Nanobody variants against GrlR

The site on GrlR poses a problem of mixed chemistry. Acidic side chains lie beside exposed hydrophobic ones, among loops with accessible backbone groups, so a binder has to cover nonpolar surface while compensating for the water it strips from polar groups. The target is the type III secretion system negative regulator GrlR from Maricaulaceae, possibly a single domain of it, and the binder is a nanobody. Every structure and outcome here is a model prediction, not an experimental result.

Target sequence: MNNGLYIASFRTPLDDAKGVIMIQDQKVMGGDSGMYYVGSVSGPDNDLQVKMVVTNHDPSRLSVFGEFDKFALTLTGKREGDSYVFQGRADAAPSMRFEAVLEKAAD

Starting nanobody: DVQLVESGGGLVQAGGSLRLSCAASGFPFSTYSMYWGRQAPGKGREWVSGIGRDGGVTAYASSVKGRFTISRDNAKNTLYLQMNNLKPEDTALYYCARNYEGGFQLAYWGQGTQVTVSS

The predicted pose of the binder on its target:
């Protein structure tokens, strides 16, 4: 997966959100107004895996994720055209499915 | 302006039932997921339940799963919480909520409706 800054469009069965993600040498770092994400990406463009931890950085507010202020995601994905597409689930709540589309915004 | 007005709270004995309502206005209700939260005395706000835009997907906190049922009527712009087998630990001020667009945070809250469960 190429290094750069990405706009991430997340979707769950309940809700959707956008965040910003930096990919640098297989490291994943990013956030949105309520959550930040830290993790790694591995594999070739046709068989990518992301493992990341999502953490609520605004403890004064509840999130759509219920009881979880911090949780791990495991996503698999691939390049599709100019985007990267991922799907997977929260490790502690496997019924919570995540989809993500990452579109490069800058190098 | 987003407005959320909760109703249906009251005093009930343990094992009893209540149905809460949340009247929504000032936004296109059917395009947002909706949520219930609660705040017990001396505690922070707790996430209770969520429901997707068309009502097809629901989620519950572990403490209420199997006892509470969230539902919505998009024609009436109304969110509901059916609470069965109530326990004293369910005593709280109950709020309905909406996230802000494009985020995972619950941002718009009503004033709440009090539920008190006596033992």
């Amino acid at each position: 997966m190429n290094n750069g800054l990405y706009i991430a469009s997340f979707r769950t069965p309940l809700d959707d959100a956008k965040g910003v993600i930096m990919i640098q040498d297989q490291k994943v770092m990013g956030g949105d107004s309520g959550m930040y994400y830290v993790g790694s990406v591995s594999g070739p463009d046709n068989d990518l895996q992301v493992k990341m931890v999502v953490t609520n950085h605004d403890p004064s507010r509840l999130s759509v994720f219920g009881e979880f202020d911090k949780f791990a995601l495991t996503l698999t994905g691939k390049r599709e055209g100019d985007s990267y597409v991922f799907q997977g689930r929260a490790d502690a709540a496997p019924s919570m499915r995540f989809e993500a589309v990452l579109e490069k915004a800058a190098d | 302006d987003v407005q959320l007005v909760e109703s249906g709270g009251g005093l009930v004995q343990a094992g009893g039932s209540l149905r809460l309502s949340c009247a929504a206005s000032g936004f296109p209700f059917s395009t947002y997921s909706m949520y219930w939260g609660r705040q017990a005395p001396g505690k922070g706000r707790e996430w209770v339940s969520g429901i997707g835009r068309d009502g097809g997907v629901t989620a519950y906190a572990s403490s209420v799963k199997g006892r509470f049922t969230i539902s919505r009527d998009n024609a009436k712009n109304t969110l509901y919480l059916q609470m069965n087998n109530l326990k004293p630990e369910d005593t709280a001020l109950y709020y309905c909520a909406r996230n802000y667009e494009g985020g995972f945070q619950l941002a718009y809250w009503g004033q709440g409706t009090q539920v008190t469960v006596s033992s």

Numbering runs sequentially along each chain and follows no antibody scheme. At the start, the binder's CDR1 and CDR2 loops face target Pro13 to Asp16, while CDR3 runs along target Arg61 to Phe65. Each mutant is made from, and compared with, the parent sequence, meaning the best design so far.

The first mutant is G102I+G103H, in CDR3. Binder Gly102 shares a backbone hydrogen bond with target Lys18, and Gly103 grazes target Asp16 and Ala17. Binding is examined, and the predicted result is a loss relative to the parent sequence. No reliable complex emerges. Replacing both glycines may restrict the loop, but the edits cannot be judged separately.

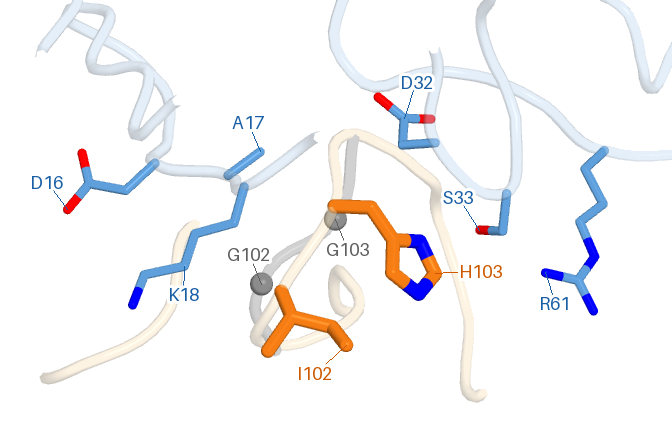
G102I+G103H near target Asp16, Ala17 and Lys18, with old side chains in gray, new ones in orange and target residues in blue. Here and below, any dashes link polar atoms that lie close in one sampled model; the text counts only contacts that most of the models share.

In S33M+F104N, binder Ser33 of CDR1 starts out hydrogen bonded to the target Leu14 backbone. Binder Phe104 of CDR3 touches target Phe10, Thr12, Asp16, Ala17, Val64 and Phe65. With these edits, the binder may well bind less avidly, according to the model. Its placement is uncertain, and either the missing hydroxyl or the missing ring could be responsible.

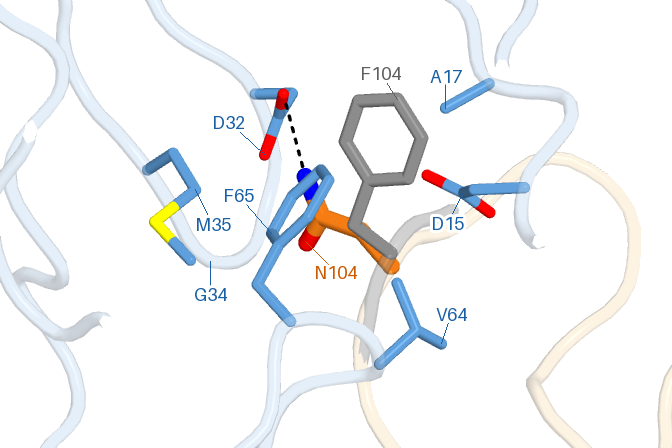
F104N among target Ala17, Asp32, Met35, Val64 and Phe65.

F104I+L106H replaces the same ring along with binder Leu106, which rests against target Leu62, Ser63 and Val64 and pairs its backbone with that of Leu62. With both applied, predicted binding is reduced. The new contacts are unresolved, though histidine is plausibly too polar for the leucine's hydrophobic seat.

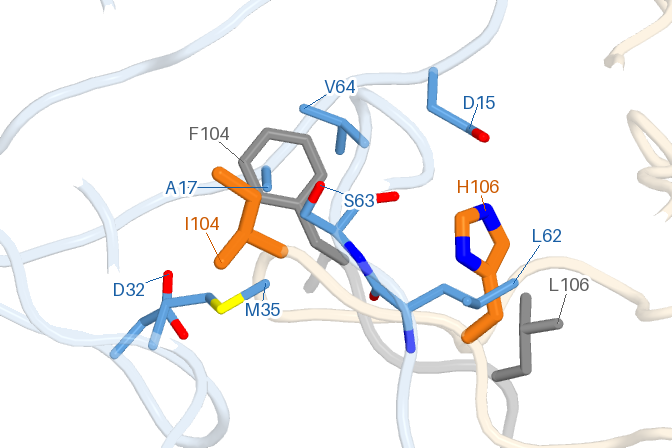
F104I+L106H beside target Ala17, Met35, Leu62 and Val64.

R53I changes a CDR2 arginine that forms a salt bridge with target Asp16. The thing to know about this edit is that it weakens the modelled interaction. The binder finds no dependable position, probably because isoleucine cannot pair with the carboxylate.

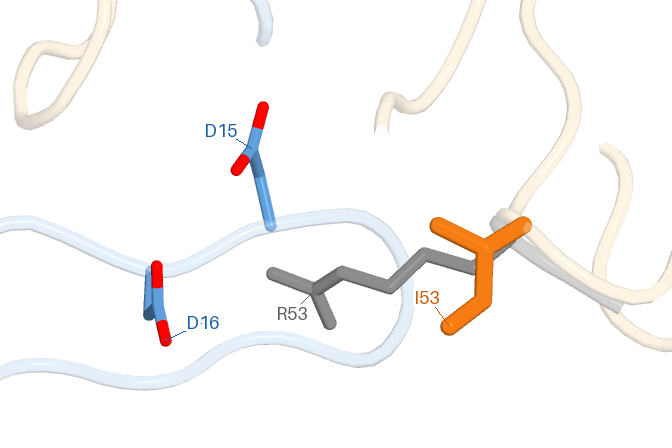
R53I opposite target Asp15 and Asp16.

G52S+N99K alters binder Gly52 in CDR2, which just brushes target Leu14, and binder Asn99 in CDR3, which hydrogen bonds to target Asp15. The mutant shows far better predicted binding and becomes the parent sequence. Ser52 only skims target Pro13 and Leu14, while Lys99 lies against target Asp15 and Val64. Binder Trp47 gains contact with target Leu62 as binder Trp109 loses it, and binder Gln105 gives up a hydrogen bond to target Arg61. A positive charge beside the acidic strand is a likely benefit, although the serine may contribute too.

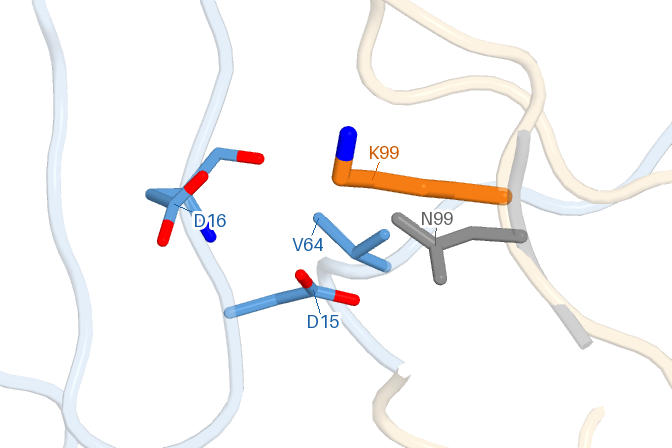
N99K next to target Asp15, Asp16 and Val64.

In Y35W+I51F, binder Tyr35 of CDR1 initially hydrogen bonds to target Asp15 and touches target Val64, while Ile51 of CDR2 scarcely reaches target Leu14. The computed result for binding is a large loss relative to the parent sequence. No trustworthy pose is found. Tryptophan lacks the phenolic hydroxyl, and either enlarged side chain might crowd its neighbours.

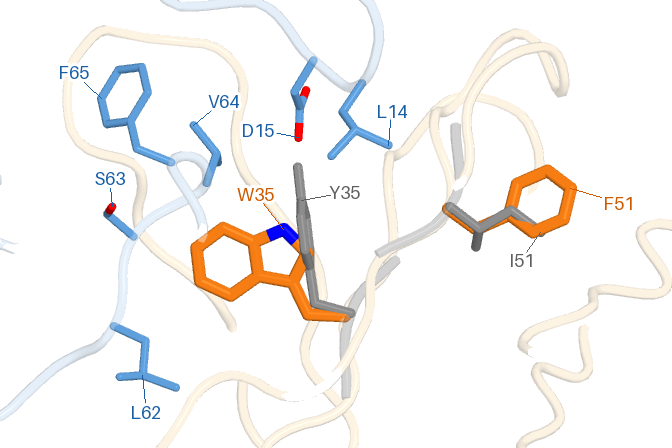
Y35W+I51F laid onto the parent's pose, near target Leu14, Asp15 and Val64.

S33I changes only the binder serine that bonds to the target Leu14 backbone and now also touches target Asp15. With this edit, the binder is expected to bind far less avidly. The model cannot place it with confidence, which suggests that the hydroxyl, the small size or both matter here.

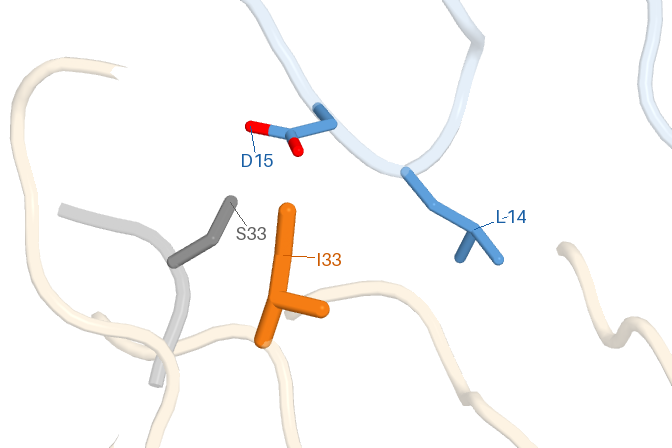
S33I beside target Leu14 and Asp15.

R53S+L106M replaces binder Arg53, now bridging target Asp15 and Asp16, and binder Leu106, seated on target Leu62 to Val64. With the pair applied, predicted binding is sharply reduced, and the complex is poorly defined. Losing the positive charge would fit the R53I result, though a more flexible methionine may add to the cost.

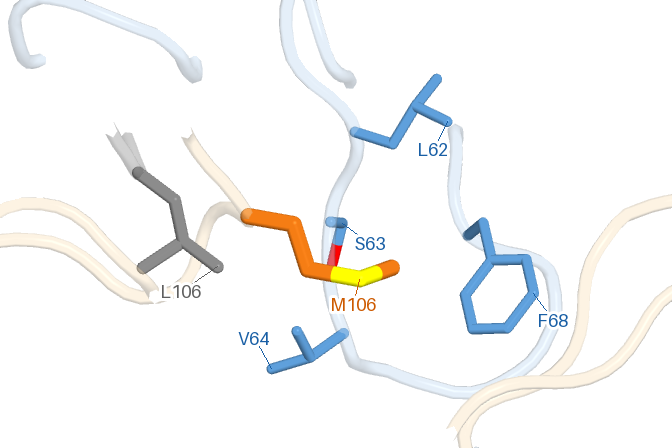
L106M with target Leu62, Ser63, Val64 and Phe68.

F104S removes the binder ring that currently contacts target Phe10, Ala17, Met35, Val64 and Phe65. The thing to know is that it strengthens the predicted interaction, so it is carried forward. Ser104 keeps the backbone hydrogen bond to target Val64 and the contact with Phe65, and adds a hydrogen bond to target Asp32. Binder Lys99 gains a salt bridge to target Asp16, while several packing contacts shift. Despite its hydrophobic neighbours, this spot seems to suit a small donor that can satisfy the aspartate.

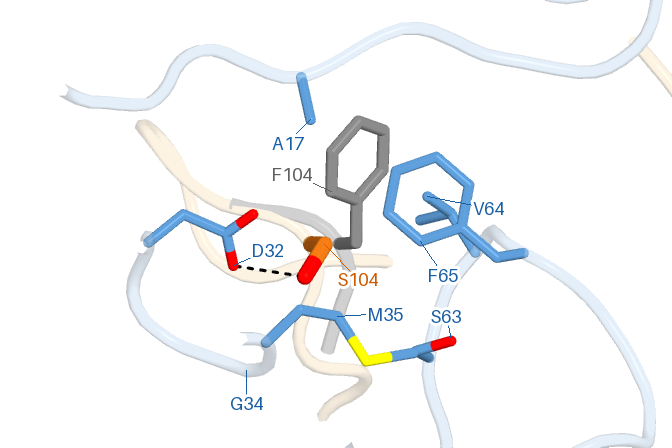
F104S among target Asp32, Gly34, Val64 and Phe65.

K99L+S104Q changes binder Lys99, now salt bridged to target Asp15 and Asp16, and binder Ser104, the partner of target Asp32. The mutant shows much poorer computed binding and no settled arrangement. Leucine cannot complement the acids, and glutamine may be too long for the serine's place.

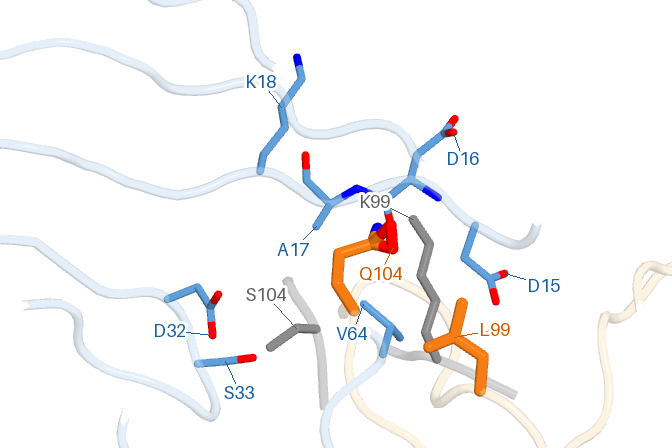
K99L+S104Q near target Asp15, Asp16, Asp32 and Val64.

Y108Q edits a CDR3 tyrosine that leans on target Arg61 and Leu62 and hydrogen bonds to the latter's backbone. When binding is modelled, the result is a large loss against the parent sequence. New contacts cannot be read reliably, but glutamine presumably lacks the breadth and reach of the ring.

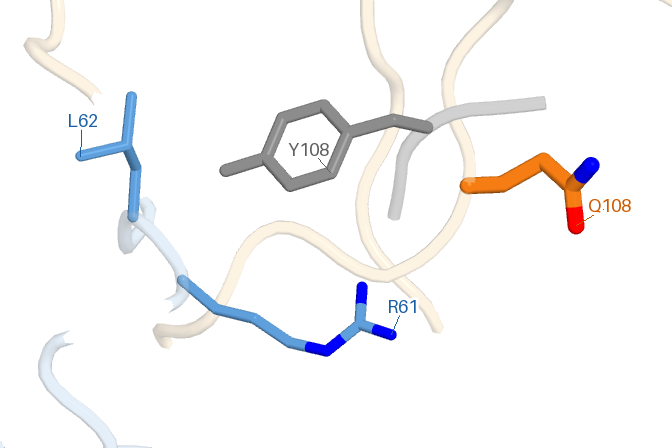
Y108Q laid onto the parent's pose, beside target Arg61 and Leu62.

V57M+L106H involves binder Val57 in CDR2, touching target Pro13, and binder Leu106, along target Leu62 to Val64. With these edits, the binder is predicted to bind much less avidly. No convincing complex forms. Histidine again accompanies a loss, although the methionine remains a possible cause.

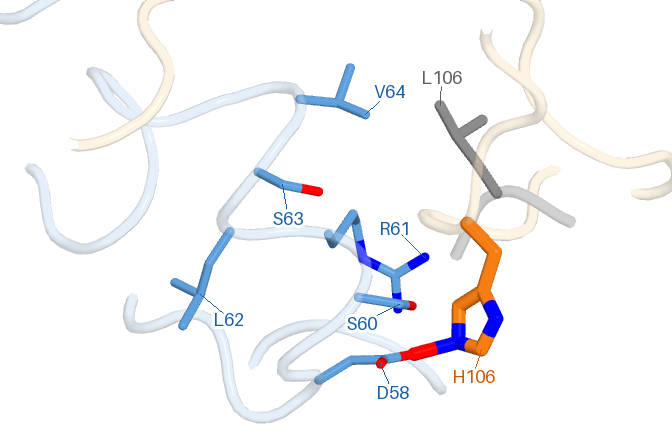
L106H near target Arg61, Leu62, Ser63 and Val64.

K99D+S104T alters the binder lysine paired with target Asp15 and Asp16 and the binder serine bonded to target Asp32. With both applied, computed binding is greatly reduced. Thr104 preserves the serine's hydrogen bonds and adds one to the target Gly34 backbone, whereas Asp99 puts a negative charge close to target Asp15. Repulsion in place of salt bridges is the likelier explanation, though threonine is not tested alone.

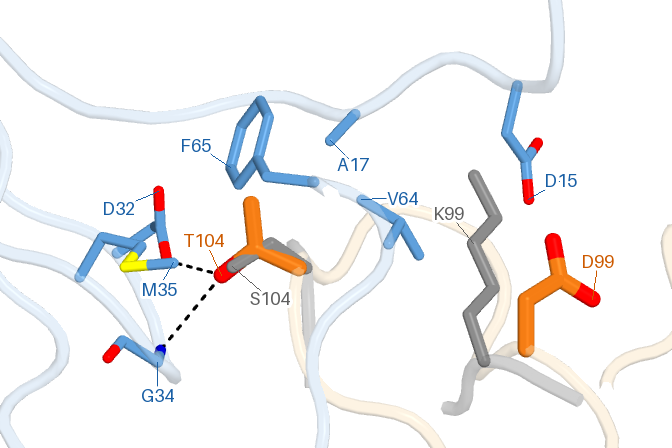
K99D+S104T with target Asp15, Asp32, Gly34 and Val64.

L106H+Y108A changes two CDR3 residues that together cover target Arg61 to Val64, each hydrogen bonding to the Leu62 backbone. The point to note is that the modelled interaction weakens severely. The binder's position is left uncertain, plausibly because so much nonpolar cover is withdrawn from one target loop.

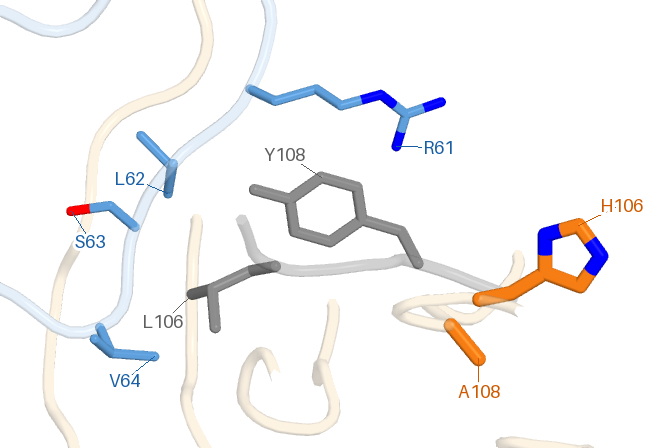
L106H+Y108A laid onto the parent's pose, along target Arg61 to Val64.

Y100D+G102I edits two CDR3 residues with only glancing contacts in the parent sequence, Tyr100 with target Arg61 and Gly102 with target Lys18. The mutant shows better predicted binding, and both edits are kept. Asp100 hydrogen bonds to target Ser33, Ile102 pairs its backbone with that of target Lys18, and the binder Ser104 backbone gains a bond to target Asp32. These gains may outweigh the bonds lost from binder Lys99 to target Asp16 and from binder Gln105 to target Asp58. G102I also appears in the first mutant, so the accompanying edit or the background seems to matter.

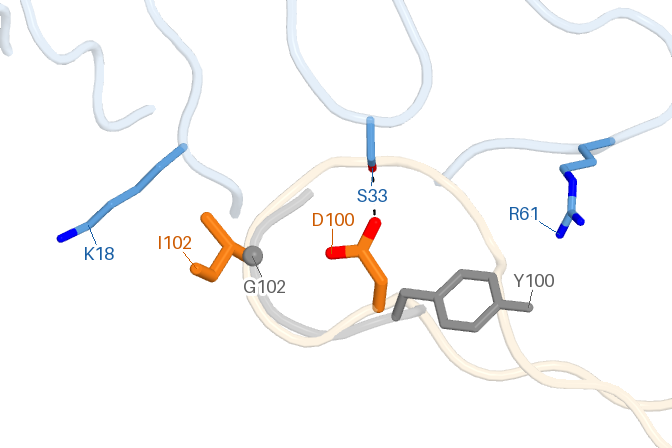
Y100D+G102I near target Lys18, Ser33 and Arg61.

D100E lengthens the binder aspartate that hydrogen bonds to target Ser33. The predicted result for binding is approximate parity with the parent sequence, which is retained. Glu100 keeps the bond and adds contact with the same serine, while a few packing contacts elsewhere lapse. Either carboxylate apparently serves.

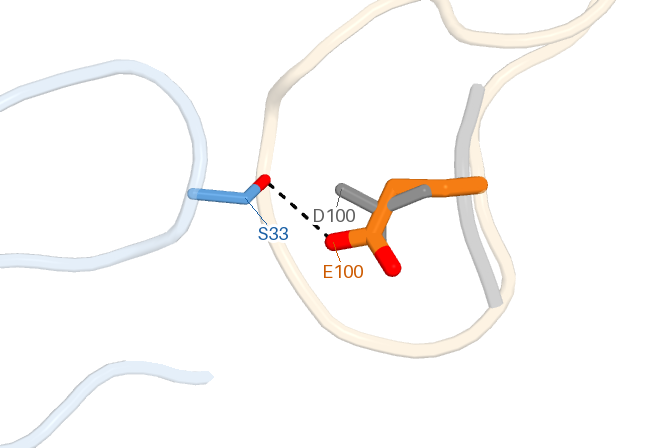
D100E beside target Ser33.

Y35R+L106F replaces binder Tyr35, which touches target Leu14 and Val64 and bonds to target Asp15, and binder Leu106 on target Leu62 to Val64. With this pair, the model expects far less avid binding and offers no secure pose. Arginine may be a poor substitute for the ring even beside an acid, and phenylalanine may not fit the leucine's space.

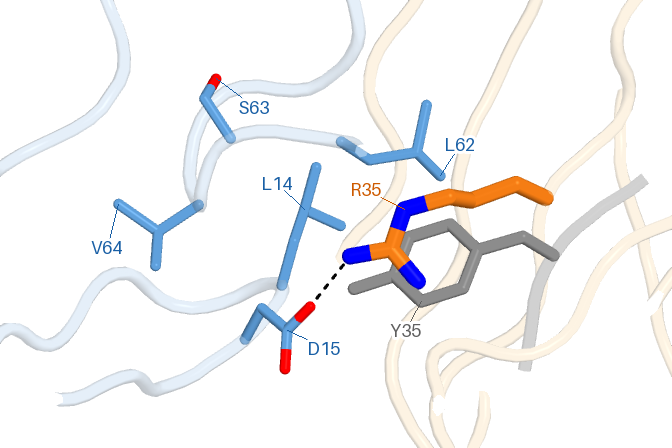
Y35R among target Leu14, Asp15, Leu62 and Val64.

S33W+G50A changes binder Ser33, bonded to the target Leu14 backbone and touching target Asp15, and Gly50 of CDR2, which hardly meets target Leu14. With these applied, predicted binding is greatly reduced. Trp33 lies against target Leu14 and Asp15 without the hydrogen bond, Ala50 makes no consistent contact, and binder Tyr35 and Trp47 each lose some interactions. As with S33I, bulk seems unable to replace the hydroxyl, though the alanine may share the blame.

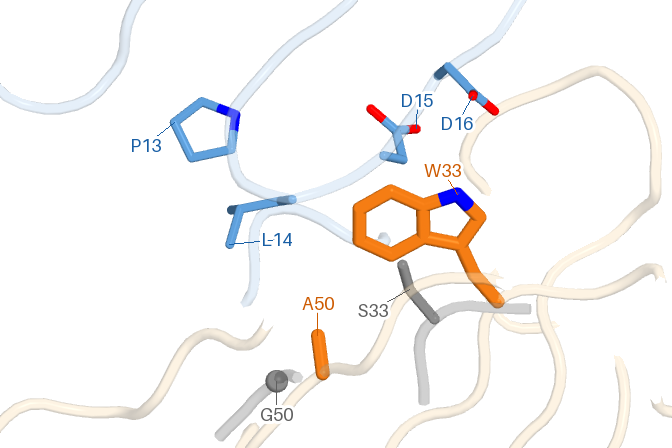
S33W+G50A facing target Pro13, Leu14, Asp15 and Asp16.

The best design overall carries G52S+N99K+Y100D+G102I+F104S. It is predicted to bind far better than the start, with a confidently modelled interface.

Final nanobody: DVQLVESGGGLVQAGGSLRLSCAASGFPFSTYSMYWGRQAPGKGREWVSGISRDGGVTAYASSVKGRFTISRDNAKNTLYLQMNNLKPEDTALYYCARKDEIGSQLAYWGQGTQVTVSS

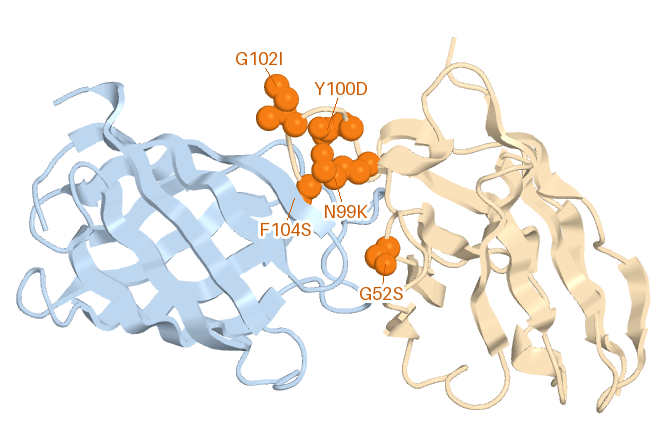
The whole final complex, with the target in pale blue, the binder in pale orange and side chains that differ from the start as orange spheres.

Against target Leu14 to Asp16, the predictions favor a small hydroxyl at binder position 33, tyrosine at 35 and lysine at 99. Along target Arg61 to Glu67, they favor leucine at binder position 106, supported by framework Trp47 and by backbone hydrogen bonds from binder residues 104 and 106. Near target Asp32 and Ser33, they favor serine at binder position 104 and a carboxylate at 100, the latter seen only alongside binder Ile102. Binder Arg53 and Tyr108 also look worth keeping, since replacing either alone lowers predicted binding, although neither is among the final model's main contacts. The predictions argue against bulk at binder position 33 and, on the evidence of paired edits only, against replacing binder Tyr35 or Leu106 or putting an acidic or purely hydrophobic side chain at 99.